A phenylalanine sits amid the nonpolar side chains of this site on bacterial dihydrofolate reductase, the enzyme that reduces dihydrofolate to tetrahydrofolate. The binder is a helical miniprotein of 75 residues. Every complex described here is a predicted structure, and every effect on binding is computed from those structures rather than measured.

Target sequence: MTSKDSRPRLTLIAAMDENRLIGADGDMPWHIPGDLPRFKRLTTGKPILMGRKTFESIGRALPNRHNIVLSRSSALDARDDITRVASVEAALAAAGDAPELMVIGGAEVYRLVLAAADCLDITHIQAEYAGDTWFPPVDWSAWRIEAEQYIAADGQTPAHRFVTWVRAAV

Starting binder: MKKEEYREFLKELSEKIDKAMAKGLSYEEREEIFEDLRKEKEKYYKEKGANGFWFRLGVEDRLDEFEDFIEKKKQ

At the start, Phe53, Trp54 and Leu57 of the binder's third helix gather around that phenylalanine, target Phe39. The binder's backbone at positions 53 to 55 hydrogen bonds to target Asp27, and binder Asp64 forms a salt bridge with target Lys40. Each step makes its swaps in the incumbent, the best design so far, and is compared with it.

## Step 1: A50L and L57Y

With A50L in the loop before the third helix and L57Y within that helix, predicted affinity falls. Binder Ala50 has no steady partner, whereas Leu57 nestles among target Leu36, Phe39, Lys40 and Leu62. Tyrosine may be too long and polar for that space, but the variant cannot be placed reliably on the target, and this step does not separate the swaps. Both are dropped.

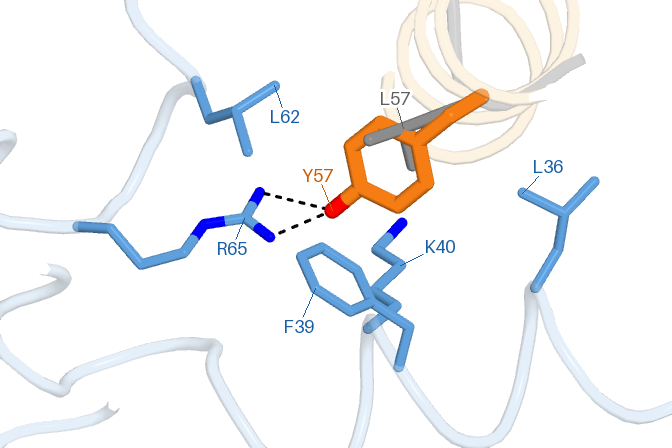
L57Y beside target Leu36, Phe39, Lys40 and Leu62, with the old side chain in gray, the new one in orange and target residues in blue. Throughout, dashed lines are the polar contacts of just the one model drawn; some don't hold up in repeat predictions, and the text doesn't count them.

## Step 2: M1Q and R7K

Swapping M1Q at the chain's start and R7K in the first helix leaves the ranking about the same. Binder Met1 only grazes target Asp25, and binder Arg7 only grazes target Glu56. Neither replacement holds a steady contact, so little seems to be at stake here. The starting design stays.

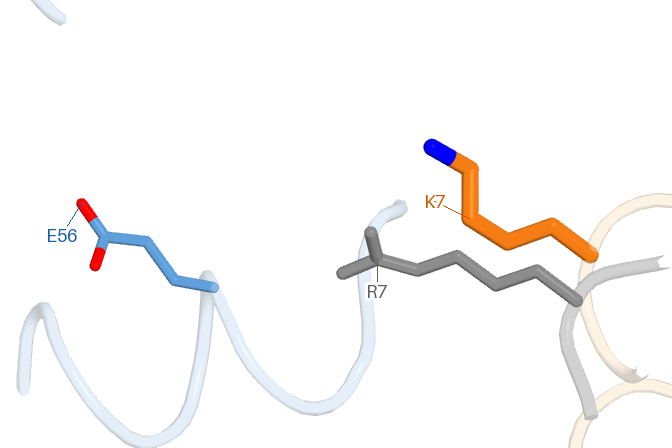
R7K with target Glu56.

## Step 3: A50L and D61N

A50L, now paired with D61N in the third helix, comes out level in the prediction and is not kept. Binder Leu50 rests against target His31 and makes a backbone hydrogen bond to it, while Asn61 lies against target Pro63 as the aspartate does. Since Leu50 is tolerated here, L57Y is the likelier cause of the loss in step 1.

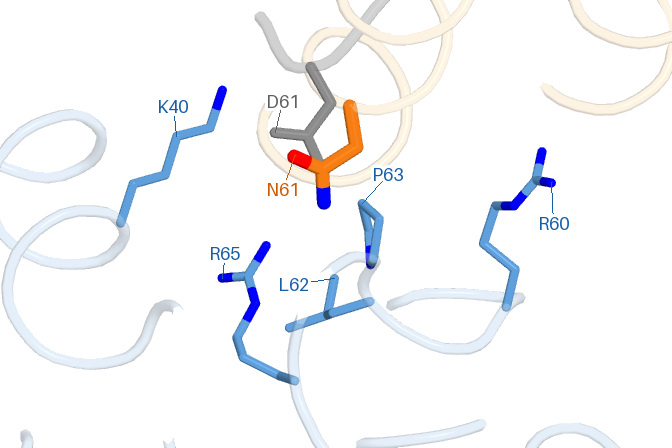
D61N among target Lys40, Arg60, Leu62, Pro63 and Arg65.

## Step 4: Y44F

Predicted affinity is essentially unchanged by Y44F, which removes a hydroxyl in the second helix. Neither ring has a steady contact with the target. Elsewhere, binder Lys3 settles against target Asp25, and binder Arg56 loses its hydrogen bond to target His31. The incumbent keeps its tyrosine.

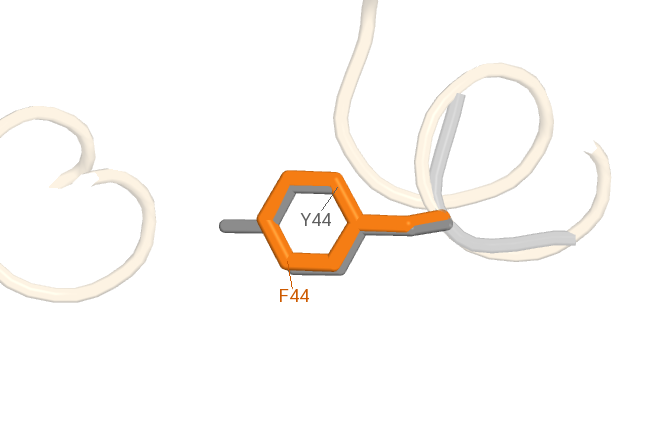
Y44F, with the old binder laid onto the new pose and no target residue near enough to draw.

## Step 5: N51R and W54Q

The design with N51R in the loop and W54Q in the third helix ranks lower. In the incumbent, Asn51 hydrogen bonds to the backbone of target Pro29 and touches target Trp30. Binder Trp54 spreads across target Asp27, Phe39, Thr54, Ser57, Ile58 and Ile104. Glutamine plausibly cannot replace that broad ring, though the arginine may also interfere, and the model gives no dependable arrangement to inspect. The pair is discarded.

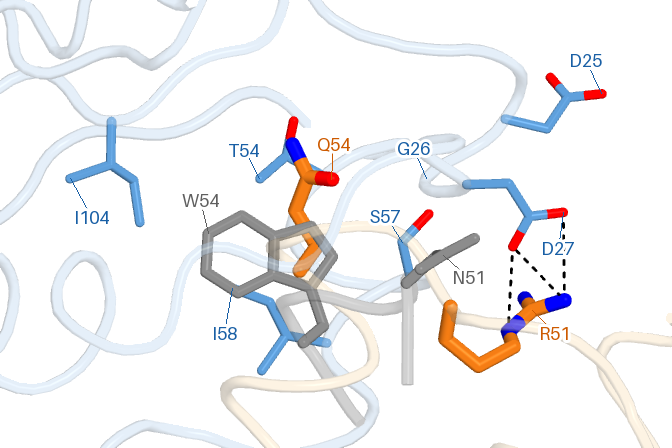
W54Q and N51R, with target residues including Asp27, Thr54, Ser57, Ile58 and Ile104.

## Step 6: K3N

K3N, early in the first helix, ranks alongside the incumbent. Binder Lys3 skims target Asp25, Gly26 and Ser57, and the asparagine skims only Asp25. The hydrogen bond from binder Arg56 to target His31 again disappears without evident cost, suggesting that it contributes little. The swap is not carried forward.

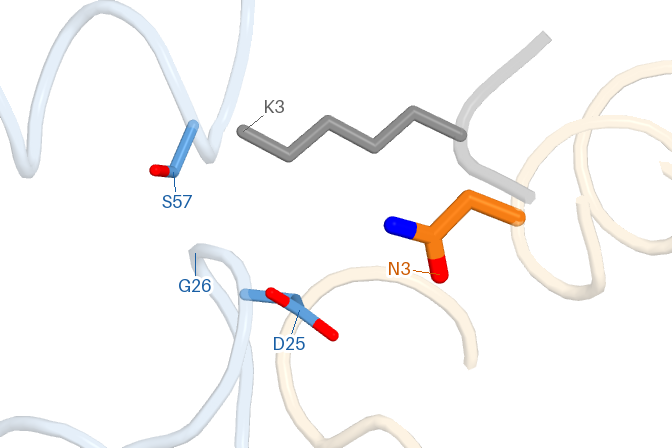
K3N near target Asp25, Gly26 and Ser57.

## Step 7: R56W

Making the swap R56W in the third helix has no clear effect on predicted affinity. Binder Arg56 lies against target His31 and hydrogen bonds to it, while the tryptophan merely brushes target Leu36. Binder Ala50 takes up packing and a backbone hydrogen bond with His31, and binder Glu60 meets target Lys40, which may offset the loss. Arg56 stays.

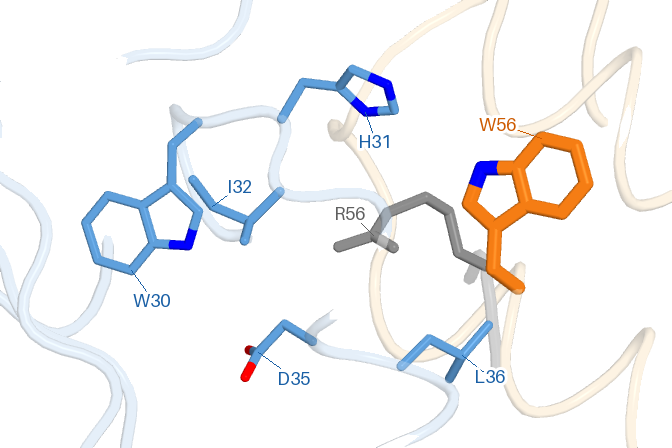
R56W with target Trp30, His31, Ile32, Asp35 and Leu36.

## Step 8: G52S and F53D

Together, G52S in the loop and F53D at the start of the third helix come out behind in the prediction. Binder Gly52 hardly reaches target Asp27 and Met28, but Phe53 fits among target Met28, Asp35, Leu36 and Phe39. Aspartate would bring a negative charge into a largely oily recess beside Asp35, a likely penalty. The variant's placement is uncertain, however, and losing the flexible glycine could matter too. Neither swap is kept.

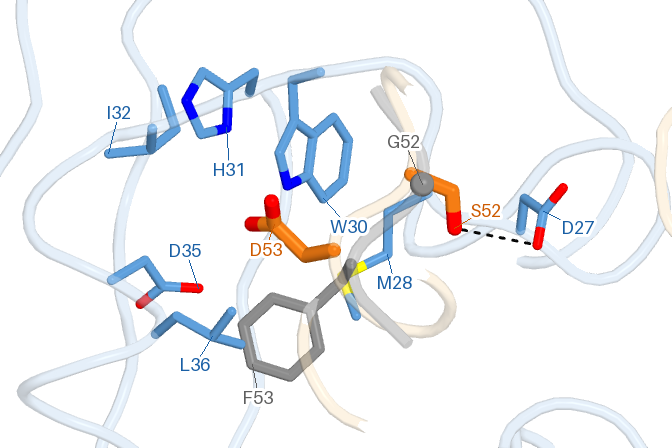
F53D and G52S, with target residues including Asp27, Met28, Asp35 and Leu36.

## Step 9: F53I and W54H

Predicted affinity decreases with F53I and W54H. The incumbent's two rings span the target from Met28 and Leu36 to Ile58 and Ile104, and no trustworthy complex emerges for their replacements. Isoleucine branches close to the backbone and histidine is smaller and more polar than tryptophan, so either could fit poorly. The incumbent stands.

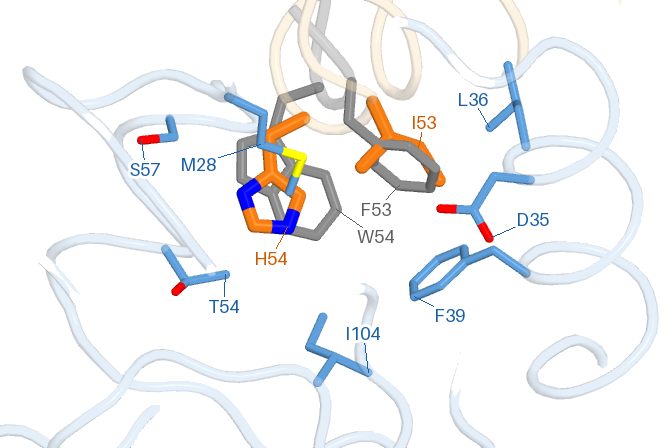
W54H and F53I among target Met28, Asp35, Leu36, Phe39, Thr54, Ser57 and Ile104.

## Step 10: K3A and F53E

Combining K3A with F53E gives a design that ranks lower and is set aside. The model cannot settle how it sits on the target. Binder Lys3 is peripheral and accepts asparagine in step 6, so suspicion falls on the loss of Phe53 from the recess by target Met28 and Phe39. As in step 8, an acid seems ill suited there, though neither step tests it alone.

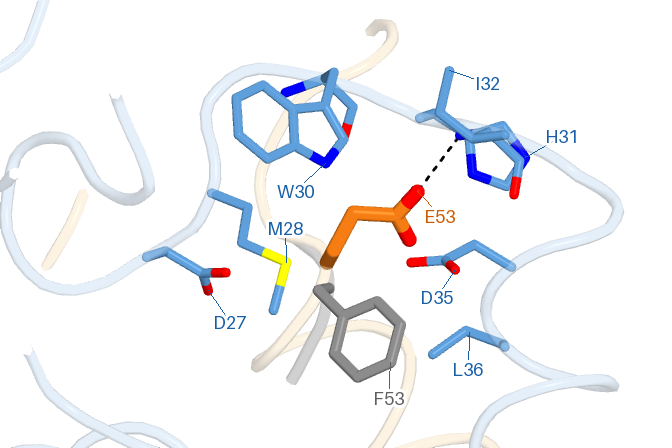
F53E with target Asp27, Met28, Trp30, His31, Ile32, Asp35 and Leu36.

## Step 11: D61G

With D61G in the third helix, predicted affinity rises. Binder Asp61 leans on target Pro63, whereas glycine only just reaches Pro63 and target Arg60. The gains appear elsewhere: binder Glu60 forms a salt bridge with target Lys40, binder Asp68 hydrogen bonds to target Asn64, and binder Ala50 meets target His31. Binder Arg56 gives up its hydrogen bond to His31, and binder Leu57 its contact with Lys40.

Asparagine also removes this charge in step 3, alongside A50L, without benefit. The gain therefore probably comes from removing bulk, which may let the helix settle differently. D61G enters the incumbent.

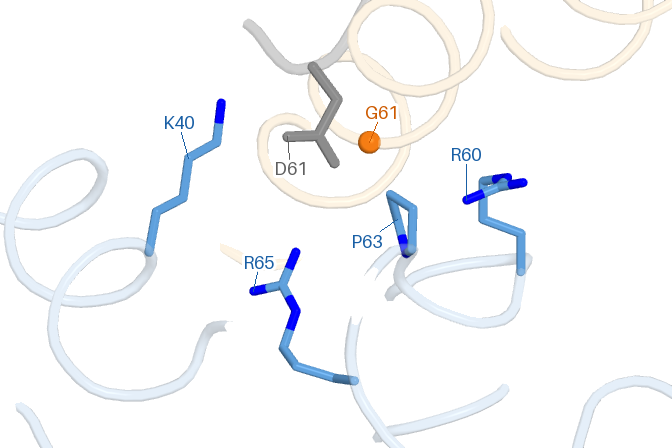
D61G near target Lys40, Arg60, Pro63 and Arg65.

## Step 12: F53M and W54V

F53M and W54V together come out about even with the new incumbent. Binder Met53 keeps the phenylalanine's packing against target Met28, Asp35, Leu36 and Phe39, though not its backbone hydrogen bond to target Asp27. Binder Val54 holds on to target Asp27, Met28, Ser57 and Ile58 but no longer reaches Phe39, Thr54 or Ile104.

Meanwhile, binder Tyr6 and Arg7 gain hydrogen bonds to the target backbone at Ile58 and Glu56, respectively, perhaps compensating. The contrast with step 9 suggests that shape matters and that aromatic rings are not essential. The swaps are not adopted.

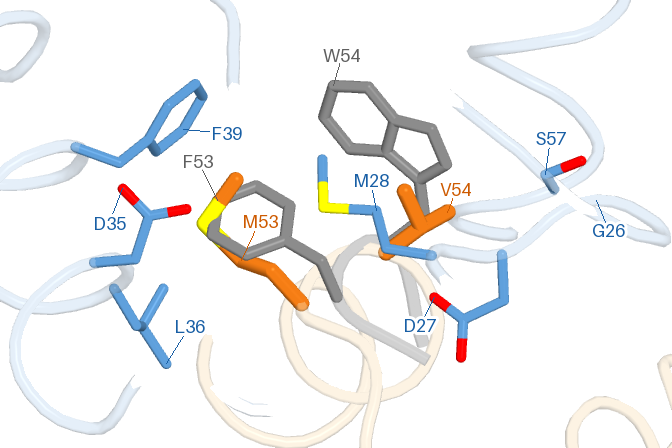
W54V and F53M, with target residues including Asp27, Met28, Leu36, Phe39 and Ser57.

## Step 13: F55Y and R62A

Predicted affinity increases sharply with F55Y and R62A, both in the third helix. Binder Tyr55 keeps the backbone hydrogen bond to target Asp27 and adds packing against target Ser57. Binder Arg62 presses a positive charge close to target Arg60, while alanine keeps the contact without the charge. Relief of that repulsion is an attractive explanation, but the tyrosine may contribute, and neither swap is tested alone. Both are carried forward.

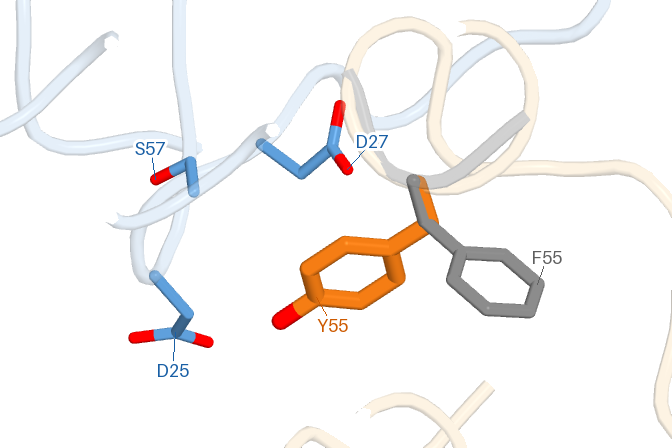
F55Y beside target Asp25, Asp27 and Ser57.

## Step 14: N51K and W54N

The ranking hardly moves with N51K and W54N. Binder Asn51 by now only brushes the target loop from Met28 to His31, and lysine rests on Pro29 of that loop. Binder Asn54 hydrogen bonds to target Ser57 and still touches Ile58, but lacks the tryptophan's reach to target Met28, Thr54 and Ile104. The binder's backbone bonds from positions 54 and 55 to target Asp27 also go. The contacts do not explain why so much loss costs so little. The incumbent is retained.

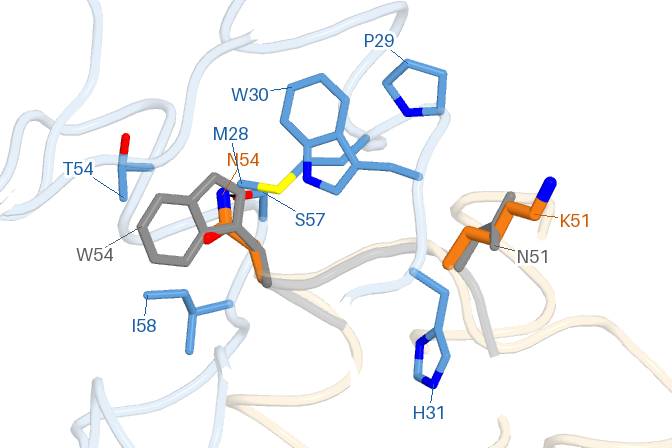
W54N and N51K with target Met28, Pro29, Trp30, His31, Thr54, Ser57 and Ile58.

## Step 15: S14E and K48M

The design with S14E in the first helix and K48M in the second comes out ahead in the prediction. Binder Ser14 has no steady partner, but the longer, acidic glutamate forms a salt bridge with target Arg60. Position 48 has no steady target contact before or after. Binder Asn51 now rests on target Pro29, and binder Gly52 gains a backbone hydrogen bond to target Asp27 as Tyr55 loses its own. The salt bridge is the most direct explanation, although an indirect effect of Met48 cannot be excluded. Both swaps are kept.

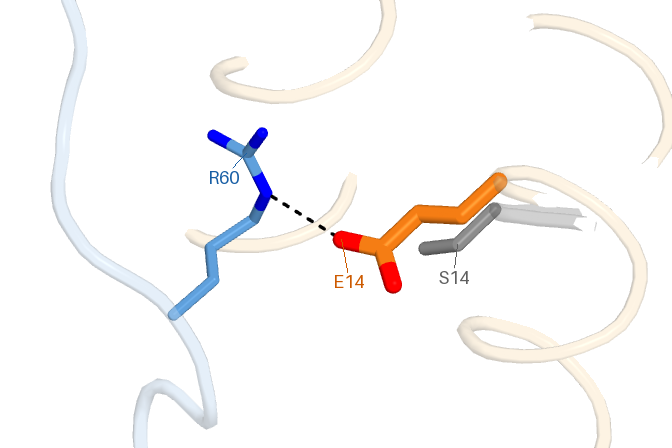
S14E with target Arg60.

## The resulting design

The best design overall carries S14E, K48M, F55Y, D61G and R62A. It ranks far higher than the start, and its interface is predicted with confidence.

Final binder: MKKEEYREFLKELEEKIDKAMAKGLSYEEREEIFEDLRKEKEKYYKEMGANGFWYRLGVEGALDEFEDFIEKKKQ

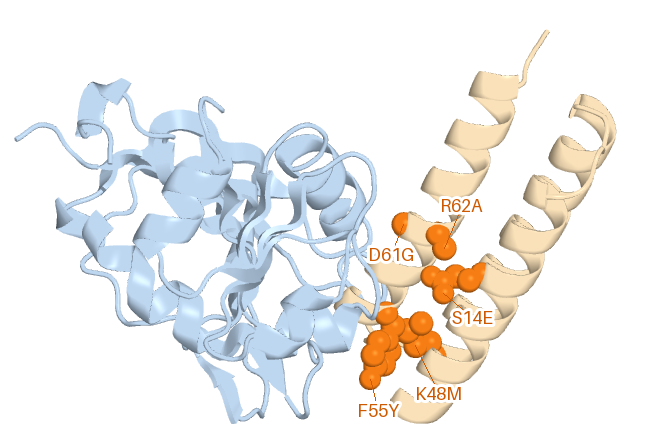
The whole final complex, with the target in pale blue, the binder in pale orange and the side chains that differ from the start as orange spheres.

## What this target wants

The predictions favor a nonpolar core on the binder's third helix. Phe53 fills the recess formed by target Met28, Asp35, Leu36 and Phe39. Binder Trp54 covers target Met28, Thr54, Ser57, Ile58 and Ile104, and binder Leu57 meets target Phe39, Ile58 and Leu62. Position 53 appears to need a hydrophobic side chain such as phenylalanine or methionine. Position 54 is less clear-cut: valine and asparagine hold level in later designs, while glutamine and histidine belong to earlier losing pairs. Nearby, the binder's backbone at positions 50, 52 and 53 anchors the core to target His31 and Asp27.

Around the core, the predictions favor acids facing the target's basic residues. Binder Glu60 and Asp64 pair with target Lys40, and binder Glu14 and Glu65 with target Arg60, while binder Asp68 hydrogen bonds to target Asn64. Small, uncharged residues suit binder positions 61 and 62, and Tyr6 and Leu10 of the first helix cover target Ile58 to Arg60.

The modelled results argue against an acid at binder position 53, a tyrosine at 57 and a positive charge beside target Arg60, though each of these cautions is inferred from paired swaps.